Substitutions in an antibody Fv against UDP-glucose 6-dehydrogenase

The target is UDP-glucose 6-dehydrogenase from Corynebacterium variabile.

Target sequence (residues cited without a prefix): MLGHPVTVLGAAFKPGSDDVRDSPALSVAEALRADGARVMVYDPVAVENARRVFPELHYASTLEGALEGAEALVVATDWREFREMDPIASRRRVARPLVFDGRNCLPTDDWAAAGWDVRRIPQRPS

Starting Fv (heavy chain H: and light chain L:, each numbered sequentially): VH: DVKLVESGGGLVKLGGSLKLSCAASGFTFSSHAMSWVRQTPEKRLELVATIYRSPSLTYHPDTMKGRFTISRDNAKNTLYLQMSSLKSEDTALYYCARLNFGSYYAMDYWGQGTTLTVSS VL: DVVMTQTPLSLPVSLGDPASISCRSSQSLLMTDGTNALHWYLQKPGQSPKLLIYKASNRFSGVPDKFSGSGSGTDFTLKISRVEAEDQGVYFCSQSLQEPDTFGGGTKLEIK

Computed backbone of the complex, before any changes:
């Protein structure tokens, strides 16, 4: 992941909220940044709250801007906007069609048919 | 022109079941999320369920879960609502509504509705 | 759930006068791109609701320019510059940011 552009979709701890306290999405984003990735974060609502807590992450103002040039996507909050993403149009924006579906909220067959490598984030039983 | 026509309403006993249909025409049905919205006798509007472009992506409010199931048949341009374990508070006028992604899920076209009455 | 509160509940107006309807949400509807997930509908007597305004300020296709929406965050206003008989009905606001989509209680506009 060193130096590679990774986009994290989501910052709020749940959809419909701007609250970022104990956000799994931001924990993932910070862990990726600490491992050397260039992390871009987008959330429909919670970007300003996220910026205050993690000012060293990069933040996009639009979904389209967040996708541009990404080598991997991580879906970390299951906003209706992310569930409804067009995998064909999104493929044209990204540099590499790789997505980690951390919320199991994407239609996997549709994304795979559009040429995406769709992966799940492993669950930890602890 | 966009047209949505609901059907299947009627009089049903407490605890009964009923399936509503919504026939869609005048647009590419498979390209839109769809919702069922009901209007109570007090004239309040309530979301009943949403189904997204992919038929596997659905949302039901907690008060509807386990009793109501939204589905769609994109080949037939038809939206469905399967209702079971009906209660008196389910008496309402049920609308089919088309959602628009570009307007951030505004309900840009509605049908005329079909009435469900739940009797004791 | 996001609670949507409309005022007034009843709005009698004289023919030709302006009208203004308020909608308040229990949480901000402002999105990162600067738009708001707030919409306005009109239900004329005996009809289904019809979309008037989407994303707080955008008129839907075919809606006359006498209708305008404004506001951001938690406070929104629908204005009608000159009320005519065909504008009578119940006006609803709604939000689409948090599932379930929720509606205001409605404002009944009548010619007095």

All structures and binding effects here come from computational prediction, not measurement.

Could arginine in place of L:Thr32 weaken the interaction with the target?

Result: Yes, it is predicted to, and the starting design remains the incumbent. In CDR-L1, threonine nestles against Tyr42, Pro44, Val47 and Ser61 and hydrogen-bonds to the backbone of Asp43, Pro44 and Val45. Arginine trades those side-chain bonds for one to the Ala60 backbone and a salt bridge with Glu48, but approaches the like-charged Arg51.

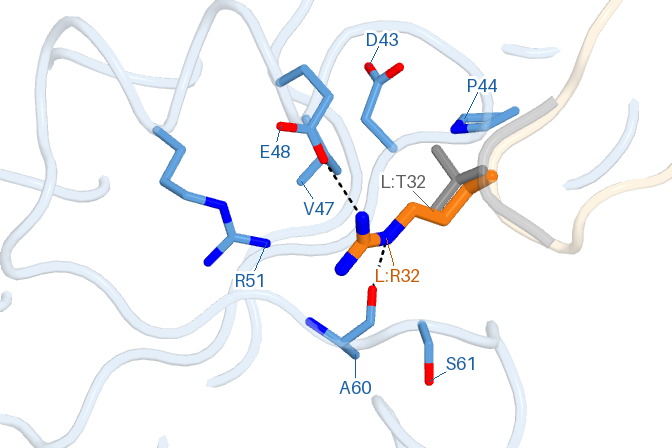
Arginine (orange) in place of L:Thr32 (gray), with target residues in blue, including Pro44, Glu48 and Arg51. These views use one predicted model apiece and draw its polar contacts as dashes; the description keeps to bonds found in a majority of the models.

Is asparagine in place of L:Thr32 a favourable change?

Result: No, it is modelled as unfavourable. The bond between main chains at Pro44 survives, but the side-chain hydrogen bonds go, as does packing with Tyr42 and Ser61. Polarity alone seems insufficient.

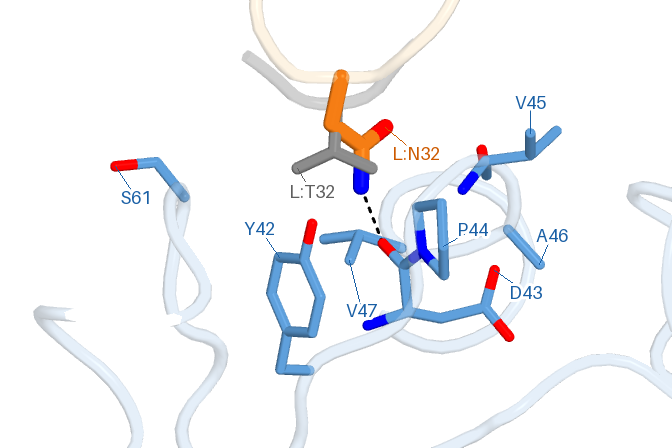
Asparagine in place of L:Thr32, with the target's Tyr42 through Val47 and Ser61.

Do arginine in place of H:Thr50, valine in place of H:Leu57, glycine in place of L:Asp33 and alanine in place of L:Leu97 compromise binding?

Result: Yes, together they lower predicted binding. The new arginine brings positive charge near Arg80, and alanine gives up leucine's contacts with Val45 and Trp79. Valine still meets Arg83 and Pro107, and L:Asp33 has little contact to lose. Repulsion and lost packing are plausible causes, though neither is isolated.

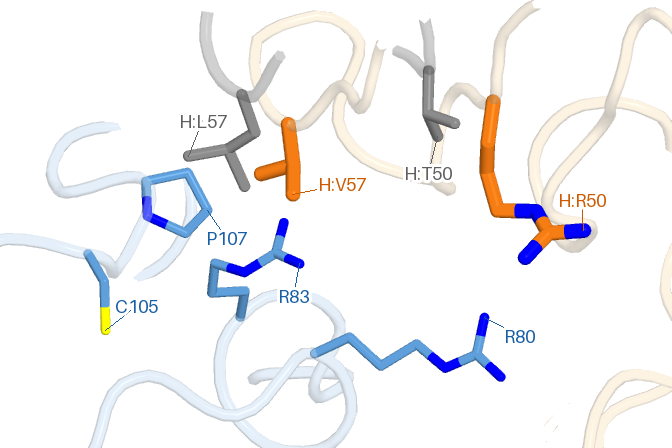
Valine in place of H:Leu57 and arginine in place of H:Thr50, with Arg80, Arg83 and Pro107.

Do arginine in place of H:Tyr52, aspartate in place of both H:Tyr105 and L:Thr32, and isoleucine in place of L:Thr35 improve, impair or maintain binding?

Result: They are expected to impair it severely. In the incumbent, both tyrosines lie against Arg80 and Glu84, while L:Thr35 makes no consistent contact. The mutant cannot be placed reliably on the target, so its contacts are unknown.

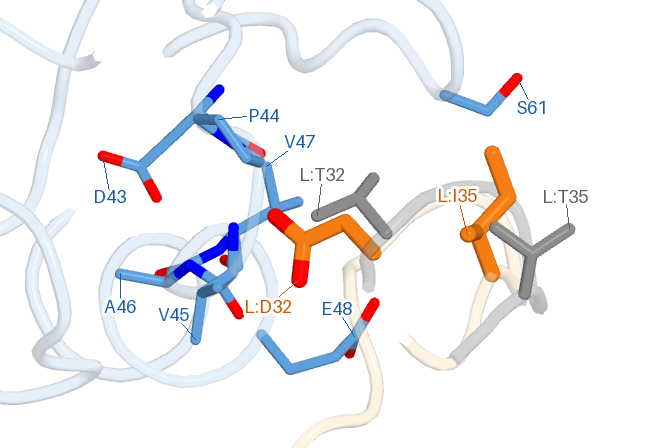
Aspartate in place of L:Thr32 and isoleucine in place of L:Thr35, laid onto the earlier design's pose near Asp43 through Glu48.

Would aspartate in place of L:Thr32, on its own, be an upgrade?

Result: No, it is a large predicted downgrade, again without a dependable binding geometry. A carboxylate may be poorly suited to backbone carbonyls, to which threonine's hydroxyl can donate a hydrogen bond. This substitution could account for the previous result, though its companions may also do harm.

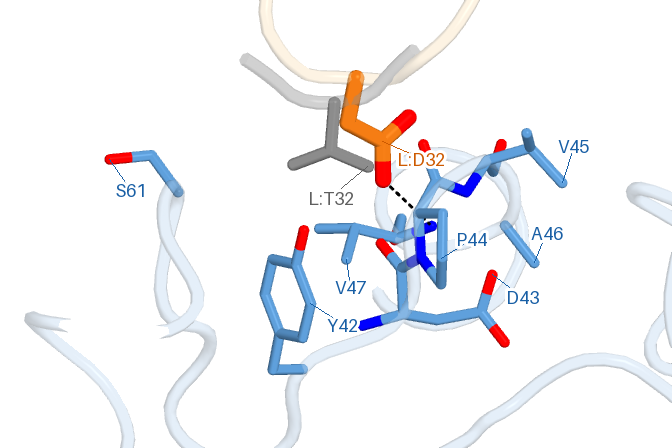
Aspartate in place of L:Thr32, with Asp43, Pro44 and Val45.

Is glycine in place of L:Thr32 bad news for binding?

Result: Yes, very bad news in the model. Of this residue's contacts, only the main-chain bond to Pro44 remains, which suggests that threonine's side chain does much of the work.

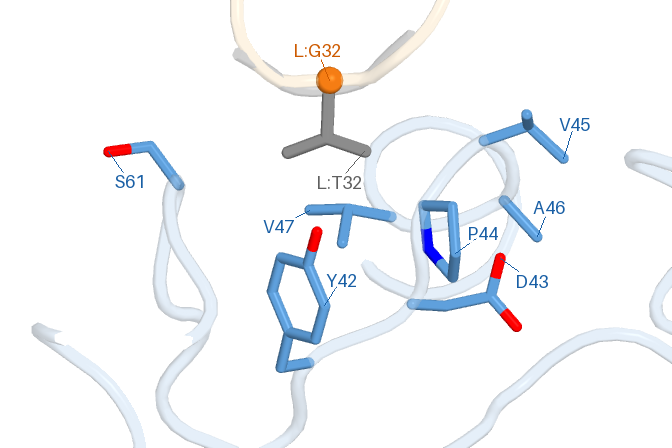
Glycine in place of L:Thr32, with Tyr42, Pro44, Val47 and Ser61.

Could asparagine in place of H:Leu57, tyrosine in place of H:Phe101, tryptophan in place of H:Tyr105 and lysine in place of L:Leu97 weaken the interaction?

Result: Unlikely; they are predicted to strengthen it, and this mutant becomes the incumbent. In CDR-H2, asparagine exchanges packing against Arg83 and Pro107 for a hydrogen bond to Arg83. In CDR-H3, H:Tyr101 keeps the Glu84 contact and adds packing against Glu81 and a bond to its backbone. Tryptophan still covers Arg80 and Glu84 but loses a bond to the Arg80 backbone, while lysine keeps Val45 and loses Trp79. The new hydrogen bonds may suit this charged helix, but the gain belongs to the set.

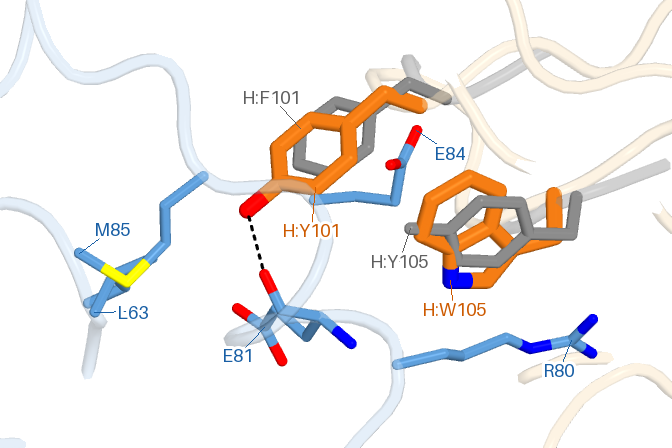
Tyrosine in place of H:Phe101 and tryptophan in place of H:Tyr105, with Arg80, Glu81 and Glu84.

Do asparagine in place of H:Arg53, isoleucine in place of both H:Asn57 and H:Leu99, and methionine in place of L:Lys97 compromise binding?

Result: Yes, computed binding falls sharply. Removing H:Arg53 costs a salt bridge with Glu84 and bonds to the backbone of Glu84 and Met85. H:Ile57 touches Arg83 and Pro107 without asparagine's hydrogen bond. Methionine keeps the Val45 contact, and H:Leu99 has only a glancing contact to lose, so the polar losses are the likelier cause.

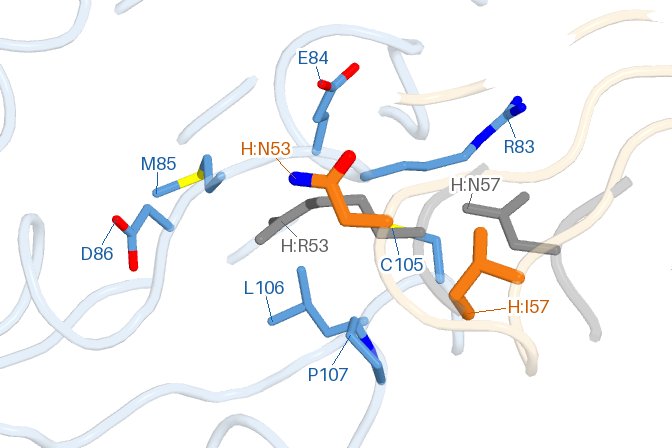
Asparagine in place of H:Arg53 and isoleucine in place of H:Asn57, with Arg83, Glu84, Met85 and Pro107.

Does phenylalanine in place of H:Trp105 improve, impair or maintain binding?

Result: It is expected to improve it, giving a new incumbent. The smaller ring meets Glu81 as well as Arg80 and Glu84, while H:Tyr52 gains contact with Arg83 and H:Tyr101 with Met85. A better fit among these rings may outweigh a hydrogen bond and a salt bridge lost elsewhere.

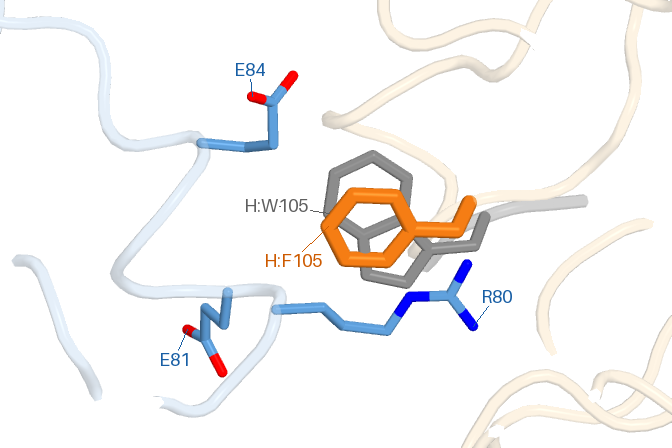
Phenylalanine in place of H:Trp105, with Arg80, Glu81 and Glu84.

Suppose a mutant has tyrosine in place of H:Ala33, phenylalanine in place of H:Tyr52, isoleucine in place of H:Asn57 and leucine in place of L:Lys97. Is that an upgrade?

Result: No, a predicted downgrade. H:Tyr33 gains packing with Glu84 and leucine with Trp79, but H:Phe52 loses tyrosine's hydrogen bond and packing with Arg80, and H:Ile57 loses the bond to Arg83. Releasing these target arginines probably costs more than the added packing returns.

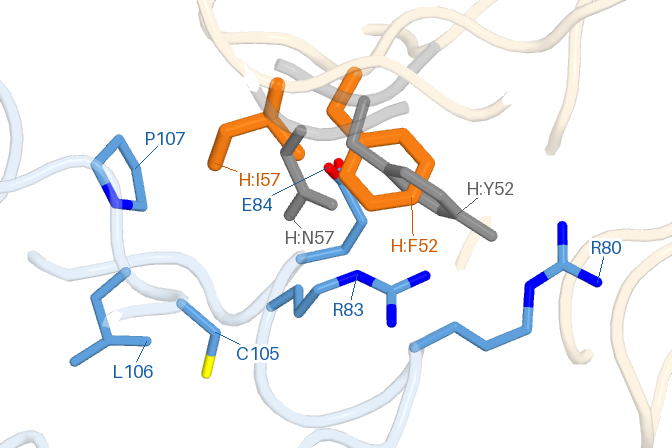
Phenylalanine in place of H:Tyr52 and isoleucine in place of H:Asn57, with Arg80, Arg83 and Pro107.

Is leucine in place of L:Lys97, by itself, bad news for binding?

Result: No, the prediction is good news, and this return to the starting residue joins the incumbent. From CDR-L3, leucine reaches both Val45 and Trp79, whereas lysine reaches only Val45, and L:Gln27 regains a bond to the Gly16 backbone. This nonpolar patch appears to prefer a hydrophobic partner.

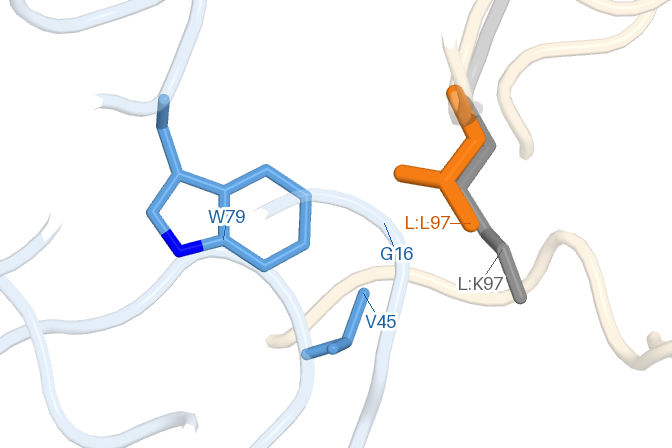
Leucine in place of L:Lys97, with Gly16, Val45 and Trp79.

Could serine in place of both H:Tyr52 and L:Leu97, leucine in place of H:Tyr101 and threonine in place of L:Leu30 weaken the interaction?

Result: Yes, it is predicted to be far weaker. The serines merely graze the target, giving up tyrosine's hold on Arg80, Arg83 and Glu84 and leucine's on Val45 and Trp79. H:Leu101 still touches Glu81 but loses the hydrogen bond and the Glu84 contact, while L:Thr30 loses a faint touch on Val45. The smaller side chains probably leave the interface underfilled.

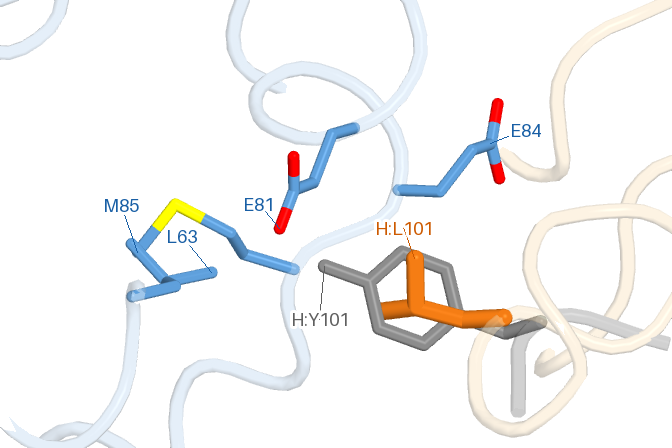
Leucine in place of H:Tyr101, with Glu81, Glu84 and Met85.

Is lysine in place of H:Arg53 a favourable change?

Result: It is modelled as about neutral, so the incumbent keeps arginine. Lysine retains packing and a main-chain bond with Glu84, but loses the salt bridge and the bonds to the backbone of Glu84 and Met85. The contacts do not explain why this costs so little; a long, positive side chain may suffice.

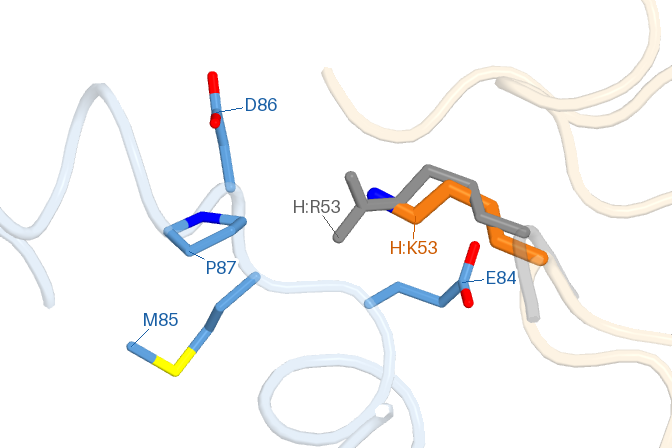
Lysine in place of H:Arg53, with Glu84, Met85 and Asp86.

Does tryptophan in place of H:Phe105 compromise binding relative to the incumbent?

Result: Yes, computed binding drops, and phenylalanine stays. Both rings contact Arg80, Glu81 and Glu84, but with tryptophan, H:Tyr52 loses its packing against Arg80 and H:Tyr101 its hold on Glu81. The larger ring seems to disturb its neighbours.

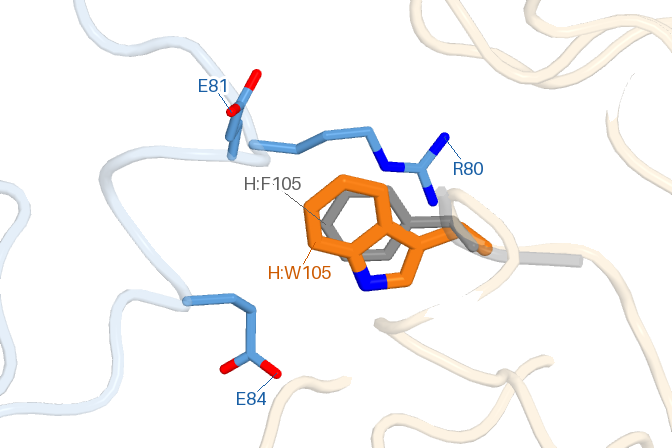
Tryptophan in place of H:Phe105, with Arg80, Glu81 and Glu84.

The best design overall differs from the start by H:Asn57, H:Tyr101 and H:Phe105. Its interface is confidently modelled, and its predicted binding is far better.

Final sequence: VH: DVKLVESGGGLVKLGGSLKLSCAASGFTFSSHAMSWVRQTPEKRLELVATIYRSPSNTYHPDTMKGRFTISRDNAKNTLYLQMSSLKSEDTALYYCARLNYGSYFAMDYWGQGTTLTVSS VL: DVVMTQTPLSLPVSLGDPASISCRSSQSLLMTDGTNALHWYLQKPGQSPKLLIYKASNRFSGVPDKFSGSGSGTDFTLKISRVEAEDQGVYFCSQSLQEPDTFGGGTKLEIK

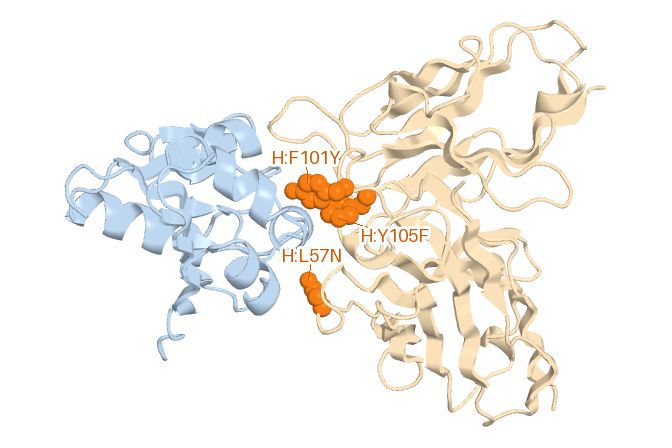
The final complex, with the target pale blue, the binder pale orange and side chains that differ from the start as orange spheres.

The predictions favour surrounding the target's helix from Arg80 to Glu84 with aromatic rings and polar partners: tyrosine at H:52 and H:101, asparagine at H:57, arginine or lysine at H:53, and phenylalanine over tryptophan at H:105. Support for the tyrosines and asparagine comes only from combined substitutions. L:Glu99 and L:Asp101, never varied, form salt bridges with Arg83 and Arg80 respectively. Around Pro44 and Val45, the predictions favour threonine at L:32 for its compact packing and bonds to the target's backbone, and leucine at L:97 to span Val45 and Trp79. They disfavour arginine, asparagine and especially aspartate or glycine at L:32, lysine at L:97, and shrinking several contact residues at once.